# A minibinder for a KaiB domain-containing protein

The target is a KaiB domain-containing protein from Agreia, possibly a single domain of it. The binding site consists mostly of loops, with an adjacent tyrosine and phenylalanine flanked by charged residues.

Target sequence: MTETSTPRSAELTLLVAGESSATRSARATLDTLIGDGLAEASHVRVIDILQQPDYALRYRVYFTPSLIVETSTATTTIVGDLHELDEVRSLLAAA

Starting minibinder, 89 residues: SKLVEFVRNKIAEYSSKFPQFSKYINAEALLYTVASGRPEDLLDVLSKFKRKERQIEKKPDYWLEVYGGDEKFFNAMLEFIRIIIKKLQ

Structure prediction before any mutation:
Amino acid sequence: MTETSTPRSAELTLLVAGESSATRSARATLDTLIGDGLAEASHVRVIDILQQPDYALRYRVYFTPSLIVETSTATTTIVGDLHELDEVRSLLAAA
Amino acid sequence: SKLVEFVRNKIAEYSSKFPQFSKYINAEALLYTVASGRPEDLLDVLSKFKRKERQIEKKPDYWLEVYGGDEKFFNAMLEFIRIIIKKLQ
């Protein structure tokens, strides 16, 4: 039967433009967030704007890689390889 | 418009000099937003570029590594950011 739990409300979209060391680092950070229970794997996606440029236009993302964090209260963009993990954790904890 | 033409020309200049430019700057999104001409959209560009400039200035060694350790490209990207900020101010 269906198990009821408090769902994570955050949707995470990582926008990348091909491969770079920053993109590999950002992907590793996302894996850590999922492993720590701060993000749900089913609510995380990675989109390459070289293949799907509409997403970067939609979110007004001028720098890649960038993580779009959509919560019930706000949409926030975090730019770079996500080395500032405390910022990302804080946004997700507040959701 | 003159603003859109300016930004387009700067994107073209830096893209031709640095093949890796598109890995870090989304020219289509930047041009689309500037072309809207709405004050709130231009303020959005300005605030995001100013934030990036501050991030780089606080941690220049980190951002050099993010740009692949290419010092010429890193300096060019910082110059590009400053040019856009100045134009939008």

Structures and outcomes alike come from a prediction model's assessment of the interface, with nothing measured in a lab. Each candidate is compared with the working design, the best variant so far. All replacements are in the binder, and target residues are labelled as such.

## Helix 2 and the preceding loop

Problem: Thr33, in helix 2, touches and hydrogen-bonds to target Tyr62. What does Thr33→Phe do?

Solution: The candidate outperforms the start in silico and becomes the working design. Phe33 lies against target Leu57, Arg60 and Tyr62. Its broad ring probably buries enough surface to outweigh the lost hydrogen bond.

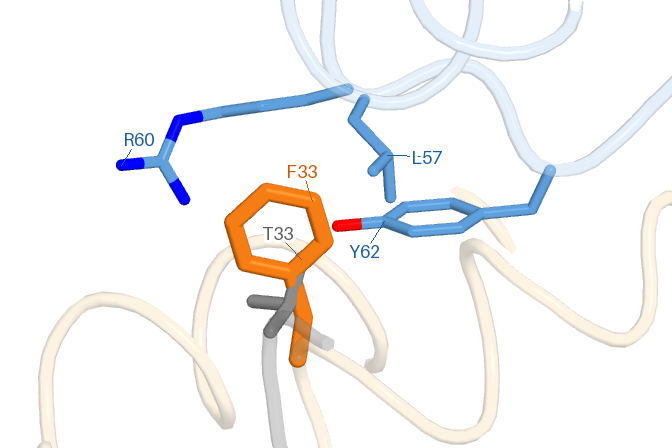
Thr33→Phe, with the old side chain gray, the new one orange, and target Leu57, Arg60 and Tyr62 blue. These views use one predicted model apiece and draw its polar contacts as dashes; the text counts only contacts that most of the models share.

Problem: Loop residue Tyr24 shares a backbone-to-backbone hydrogen bond with target Thr64. How does Tyr24→Met fare?

Solution: It scores about level, so Tyr24 stays. Methionine adds contact with target Ala22 and keeps the bond, which presumably needs no particular side chain.

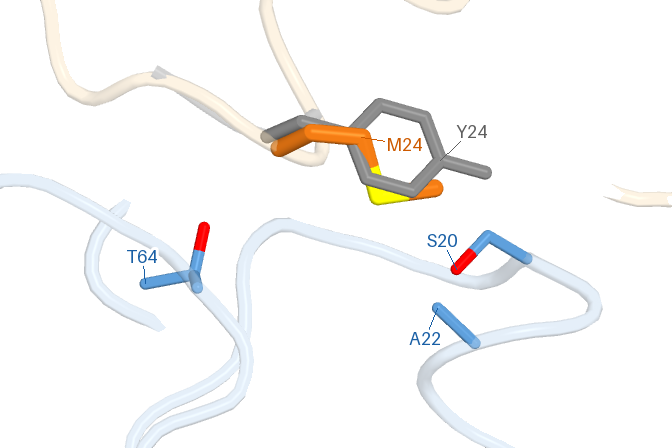
Tyr24→Met beside target Ser20, Ala22 and Thr64.

Problem: Loop residue Lys23 hydrogen-bonds to target Glu19 and Thr64, while binder Tyr62, in helix 4, rests on target His83. What follows from Lys23→Arg with Tyr62→Arg?

Solution: The candidate is predicted to bind more tightly, and both replacements carry forward. Arg23 keeps the same bonds. Arg62 adds a salt bridge to target Asp81, which binder Val66 now also touches. That charge pairing is a plausible cause, though neither replacement is tested alone.

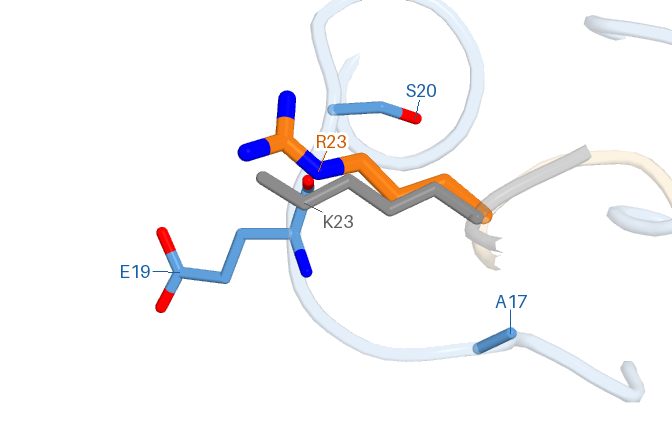
Lys23→Arg near target Ala17, Glu19 and Ser20.

## The target's aromatic pair and Leu57

Problem: Leu30, in helix 2, grazes target Tyr62, and Phe49, in helix 3, sits against target Tyr62 and Phe63. How does Leu30→Val with Phe49→Tyr compare?

Solution: It scores far below the working design and is dropped. Val30 meets target Tyr62, but Tyr49 loses that ring, and binder Ala29 leaves target Ala56. Burying a hydroxyl may be costly, or branched valine may disturb its helix.

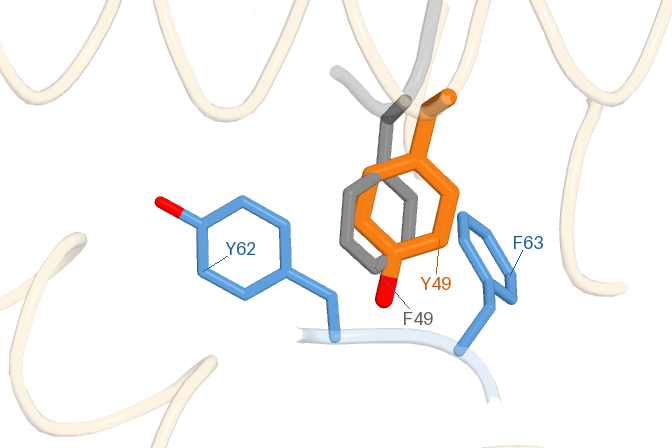
Phe49→Tyr with target Tyr62 and Phe63.

Problem: Tyr32, in helix 2, leans on target Leu57, while Arg62 pairs with target Asp81 and touches target His83. What about Tyr32→Lys with Arg62→Tyr?

Solution: This is expected to be a weaker binder, and neither is kept. Lys32 still reaches the leucine, while binder Tyr62 trades the salt bridge for a hydrogen bond and packing. Binder Ala29 and Val66 lose contact with target Ala56 and Asp81, respectively. Either the missing charge pair or lysine's polarity could be responsible.

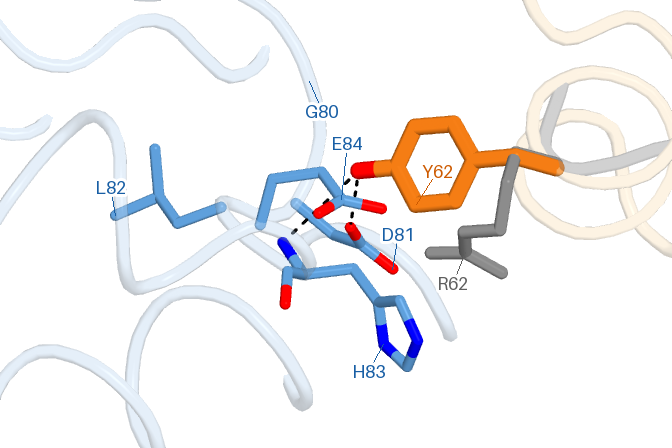
Arg62→Tyr beside target Asp81, His83 and Glu84.

Problem: With Tyr32 still against target Leu57, what does Tyr32→Leu do?

Solution: Predicted binding is about unchanged, and tyrosine stays. Leu32 holds the same contact, suggesting that nonpolar surface suffices here without a ring.

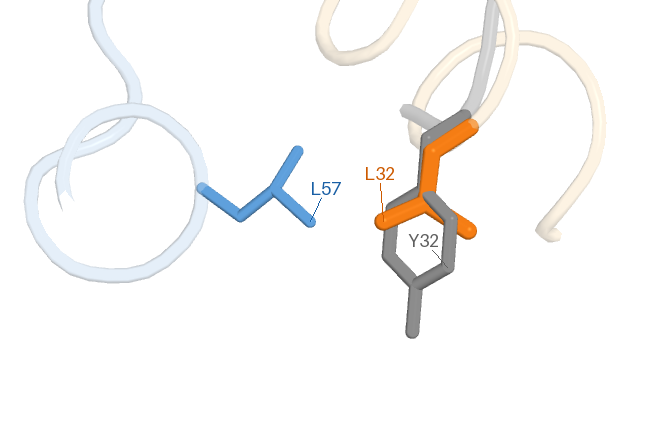
Tyr32→Leu next to target Leu57.

## Around target Arg60

Problem: Loop residue Ser22 brushes target Ala17. Lys48, in helix 3, hydrogen-bonds to the backbone of target Arg60 and lies along target Tyr62. How does Ser22→Val with Lys48→Ala fare?

Solution: The candidate roughly ties in silico and is not adopted. Val22 remains marginal, and Ala48 keeps the tyrosine contact without the bond. That bond may be dispensable, or offset by a new one from binder Gln55 to the backbone of target Val79.

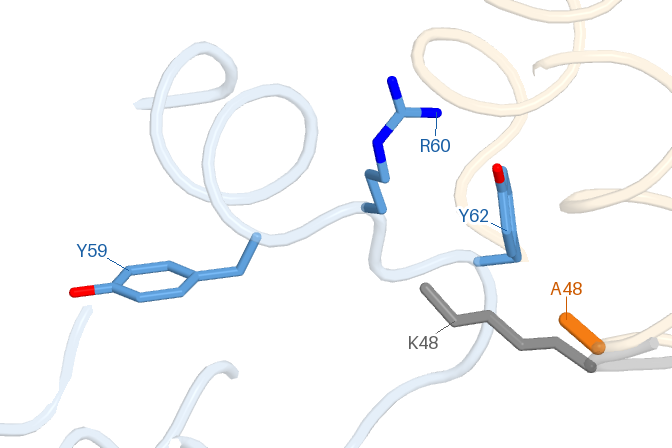
Lys48→Ala near target Tyr59, Arg60 and Tyr62.

Problem: Asp41, in helix 3, forms a salt bridge with target Arg60, whose backbone bonds to binder Lys48. What comes of Asp41→Lys with Lys48→Gln?

Solution: The pair is predicted to bind much more weakly and is discarded. Gln48 preserves lysine's contacts, whereas Lys41 puts positive charge beside target Arg60. Since position 48 appears to tolerate alanine, repulsion at position 41 is the likelier cause.

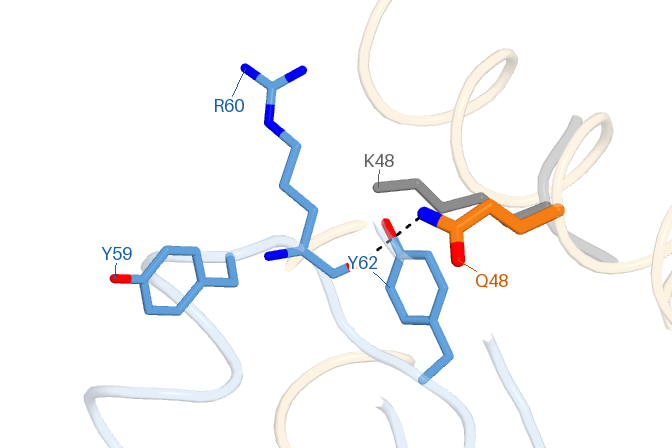
Lys48→Gln with target Tyr59, Arg60 and Tyr62.

Problem: Phe33 covers target Leu57, Arg60 and Tyr62, and binder Arg62 bridges to target Asp81. How does Phe33→Tyr with Arg62→Leu compare?

Solution: It underperforms in silico, so the working design stands. Tyr33 retains the packing and adds a hydrogen bond to the backbone of target Leu57. Leu62 touches target His83 and Glu84 but cannot form the salt bridge. That loss may explain the result, although the hydroxyl could also carry a cost.

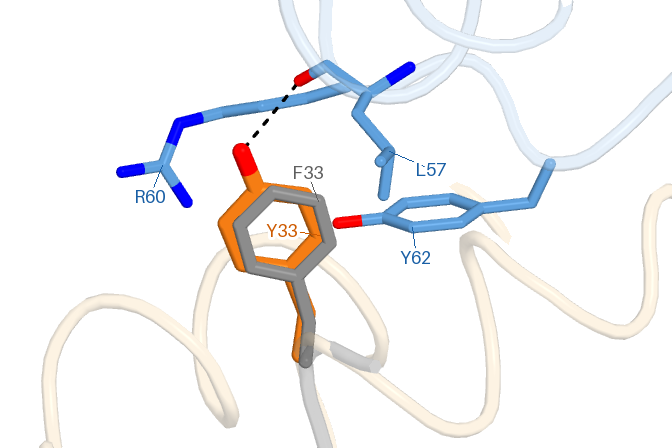
Phe33→Tyr against target Leu57, Arg60 and Tyr62.

## Facing target Phe63

Problem: Lys52, in helix 3, contacts target Phe63 and Val79. What does Lys52→Gln do?

Solution: It scores above the working design and is kept. Gln52 touches only target Phe63, so the contacts do not explain the gain. A neutral side chain may be easier to accommodate beside this nonpolar patch.

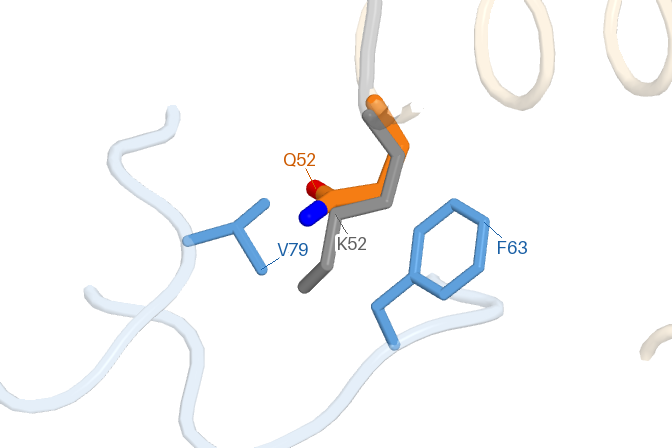
Lys52→Gln beside target Phe63 and Val79.

Problem: Phe33 contacts target Leu57, Arg60 and Tyr62, while binder Phe49 meets the target's aromatic pair. What follows from Phe33→Arg with Phe49→Arg?

Solution: The candidate is expected to be a far weaker binder, and both phenylalanines stay. Arg33 brings like charge near target Arg60, Arg49 finds no lasting contact, and binder Gln52 loses target Phe63. Repulsion and lost nonpolar packing probably both contribute, in unknown shares.

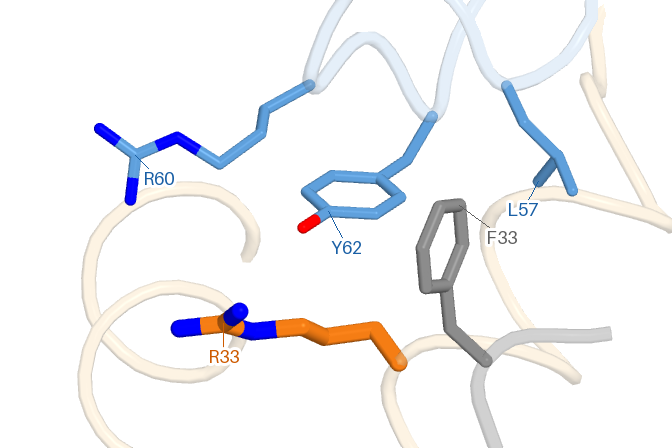
Phe33→Arg near target Leu57, Arg60 and Tyr62.

Problem: Ile81 reaches target Phe63 from helix 5. How does Ile81→Ala fare?

Solution: It scores about the same, and Ile81 remains. Alanine makes no stable target contact, but other binder residues perhaps cover the ring well enough.

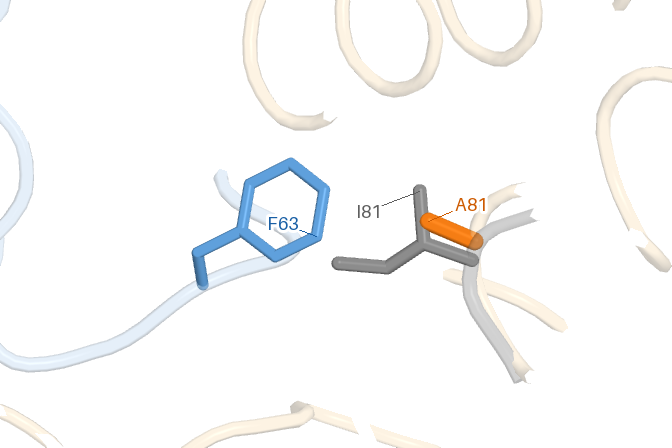
Ile81→Ala with target Phe63.

## The loops and helix 3

Problem: Ser22 only skims target Ala17. What does Ser22→Phe do?

Solution: Predicted binding holds level, so serine stays. Phe22 merely brushes target Ala17 and Thr64, probably too lightly to matter.

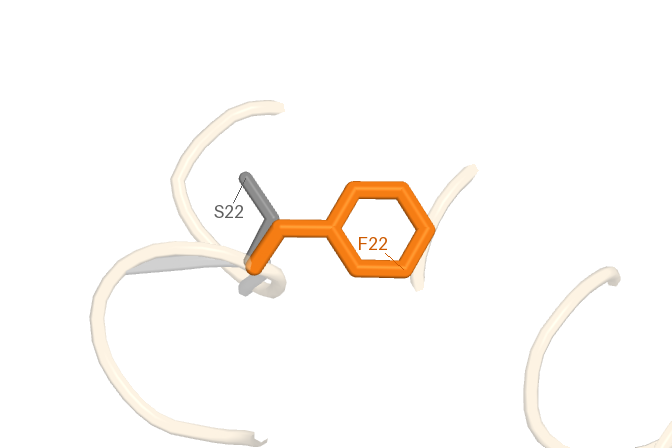
Ser22→Phe, with no target residue close enough to be drawn.

Problem: Asp41 pairs with target Arg60, and binder loop residue Gly68 grazes target Ser21. What about Asp41→Glu with Gly68→Ala?

Solution: The candidate performs comparably in silico, and neither is adopted. Glu41 keeps the salt bridge and Ala68 stays peripheral. Charge seems to matter more than length at position 41.

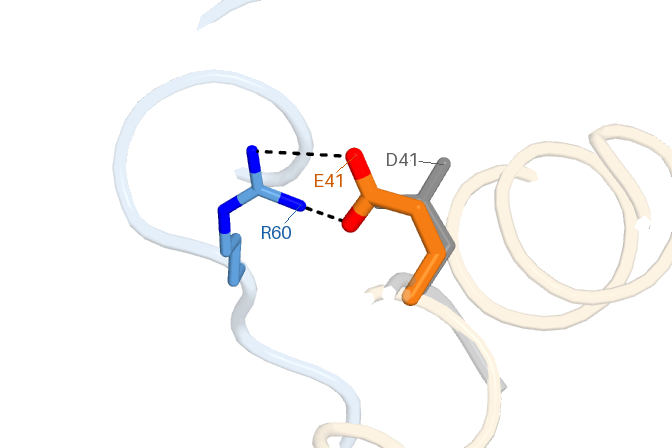
Asp41→Glu opposite target Arg60.

Problem: Gln52 rests against target Phe63. How does Gln52→Arg compare?

Solution: It is predicted to bind more weakly, so glutamine stays. Arg52 still touches the ring. Binder Arg23 and Tyr24 gain contact with target Ser20, while binder Trp63 loses target Gly80. With lysine and arginine both below glutamine, positive charge appears unfavorable here.

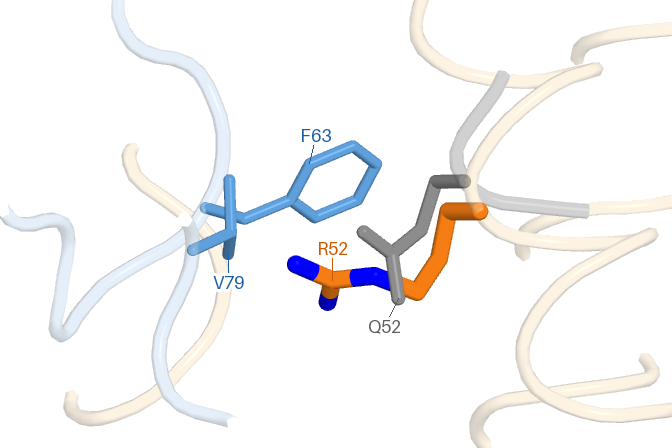
Gln52→Arg near target Phe63 and Val79.

Problem: Arg23 hydrogen-bonds to the backbone of target Glu19 and, through its own backbone, to target Thr64. What does Arg23→His do?

Solution: It scores on a par with the working design, which keeps arginine. Histidine makes the same bonds, suggesting that various hydrogen-bond donors can serve.

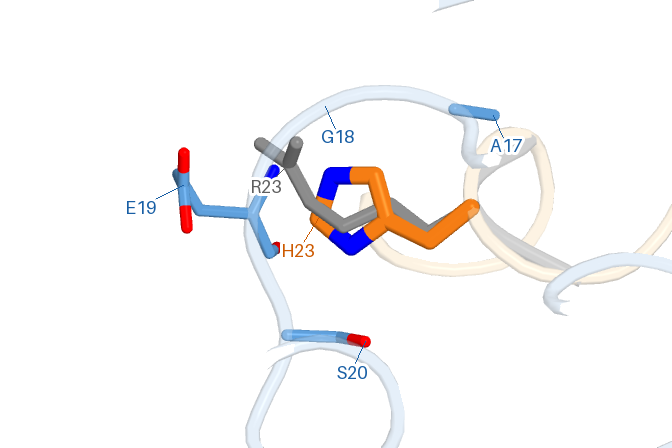
Arg23→His beside target Ala17, Gly18, Glu19 and Ser20.

## The whole interface

The best design carries Lys23→Arg, Thr33→Phe, Lys52→Gln and Tyr62→Arg. It scores far above the start, and its interface is predicted with confidence.

Final sequence: SKLVEFVRNKIAEYSSKFPQFSRYINAEALLYFVASGRPEDLLDVLSKFKRQERQIEKKPDRWLEVYGGDEKFFNAMLEFIRIIIKKLQ

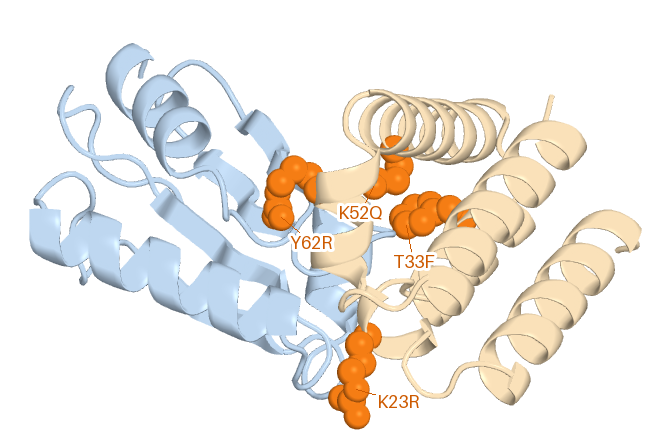
The final complex, with the target pale blue, the binder pale orange, and side chains that differ from the start as orange spheres.

The predictions favor nonpolar cover over target Leu57, Tyr62 and Phe63, with phenylalanine at binder positions 33 and 49, tyrosine or leucine at 32, and neutral glutamine at 52. Single replacements support Phe33 and Gln52, while the case for Phe49 rests on paired changes.

Around this core, paired changes point to complementary charges: an acid at binder position 41 for target Arg60, and arginine at 62 for target Asp81. Binder positions 23 and 24 hold target Thr64 through their backbones and accept other side chains, and positions 22 and 81 are also tolerant.

The predictions argue against positive charge at binder position 52 and probably 41, and against exchanging the two core phenylalanines for arginine. Even Phe49→Tyr calls for caution, at least alongside Leu30→Val.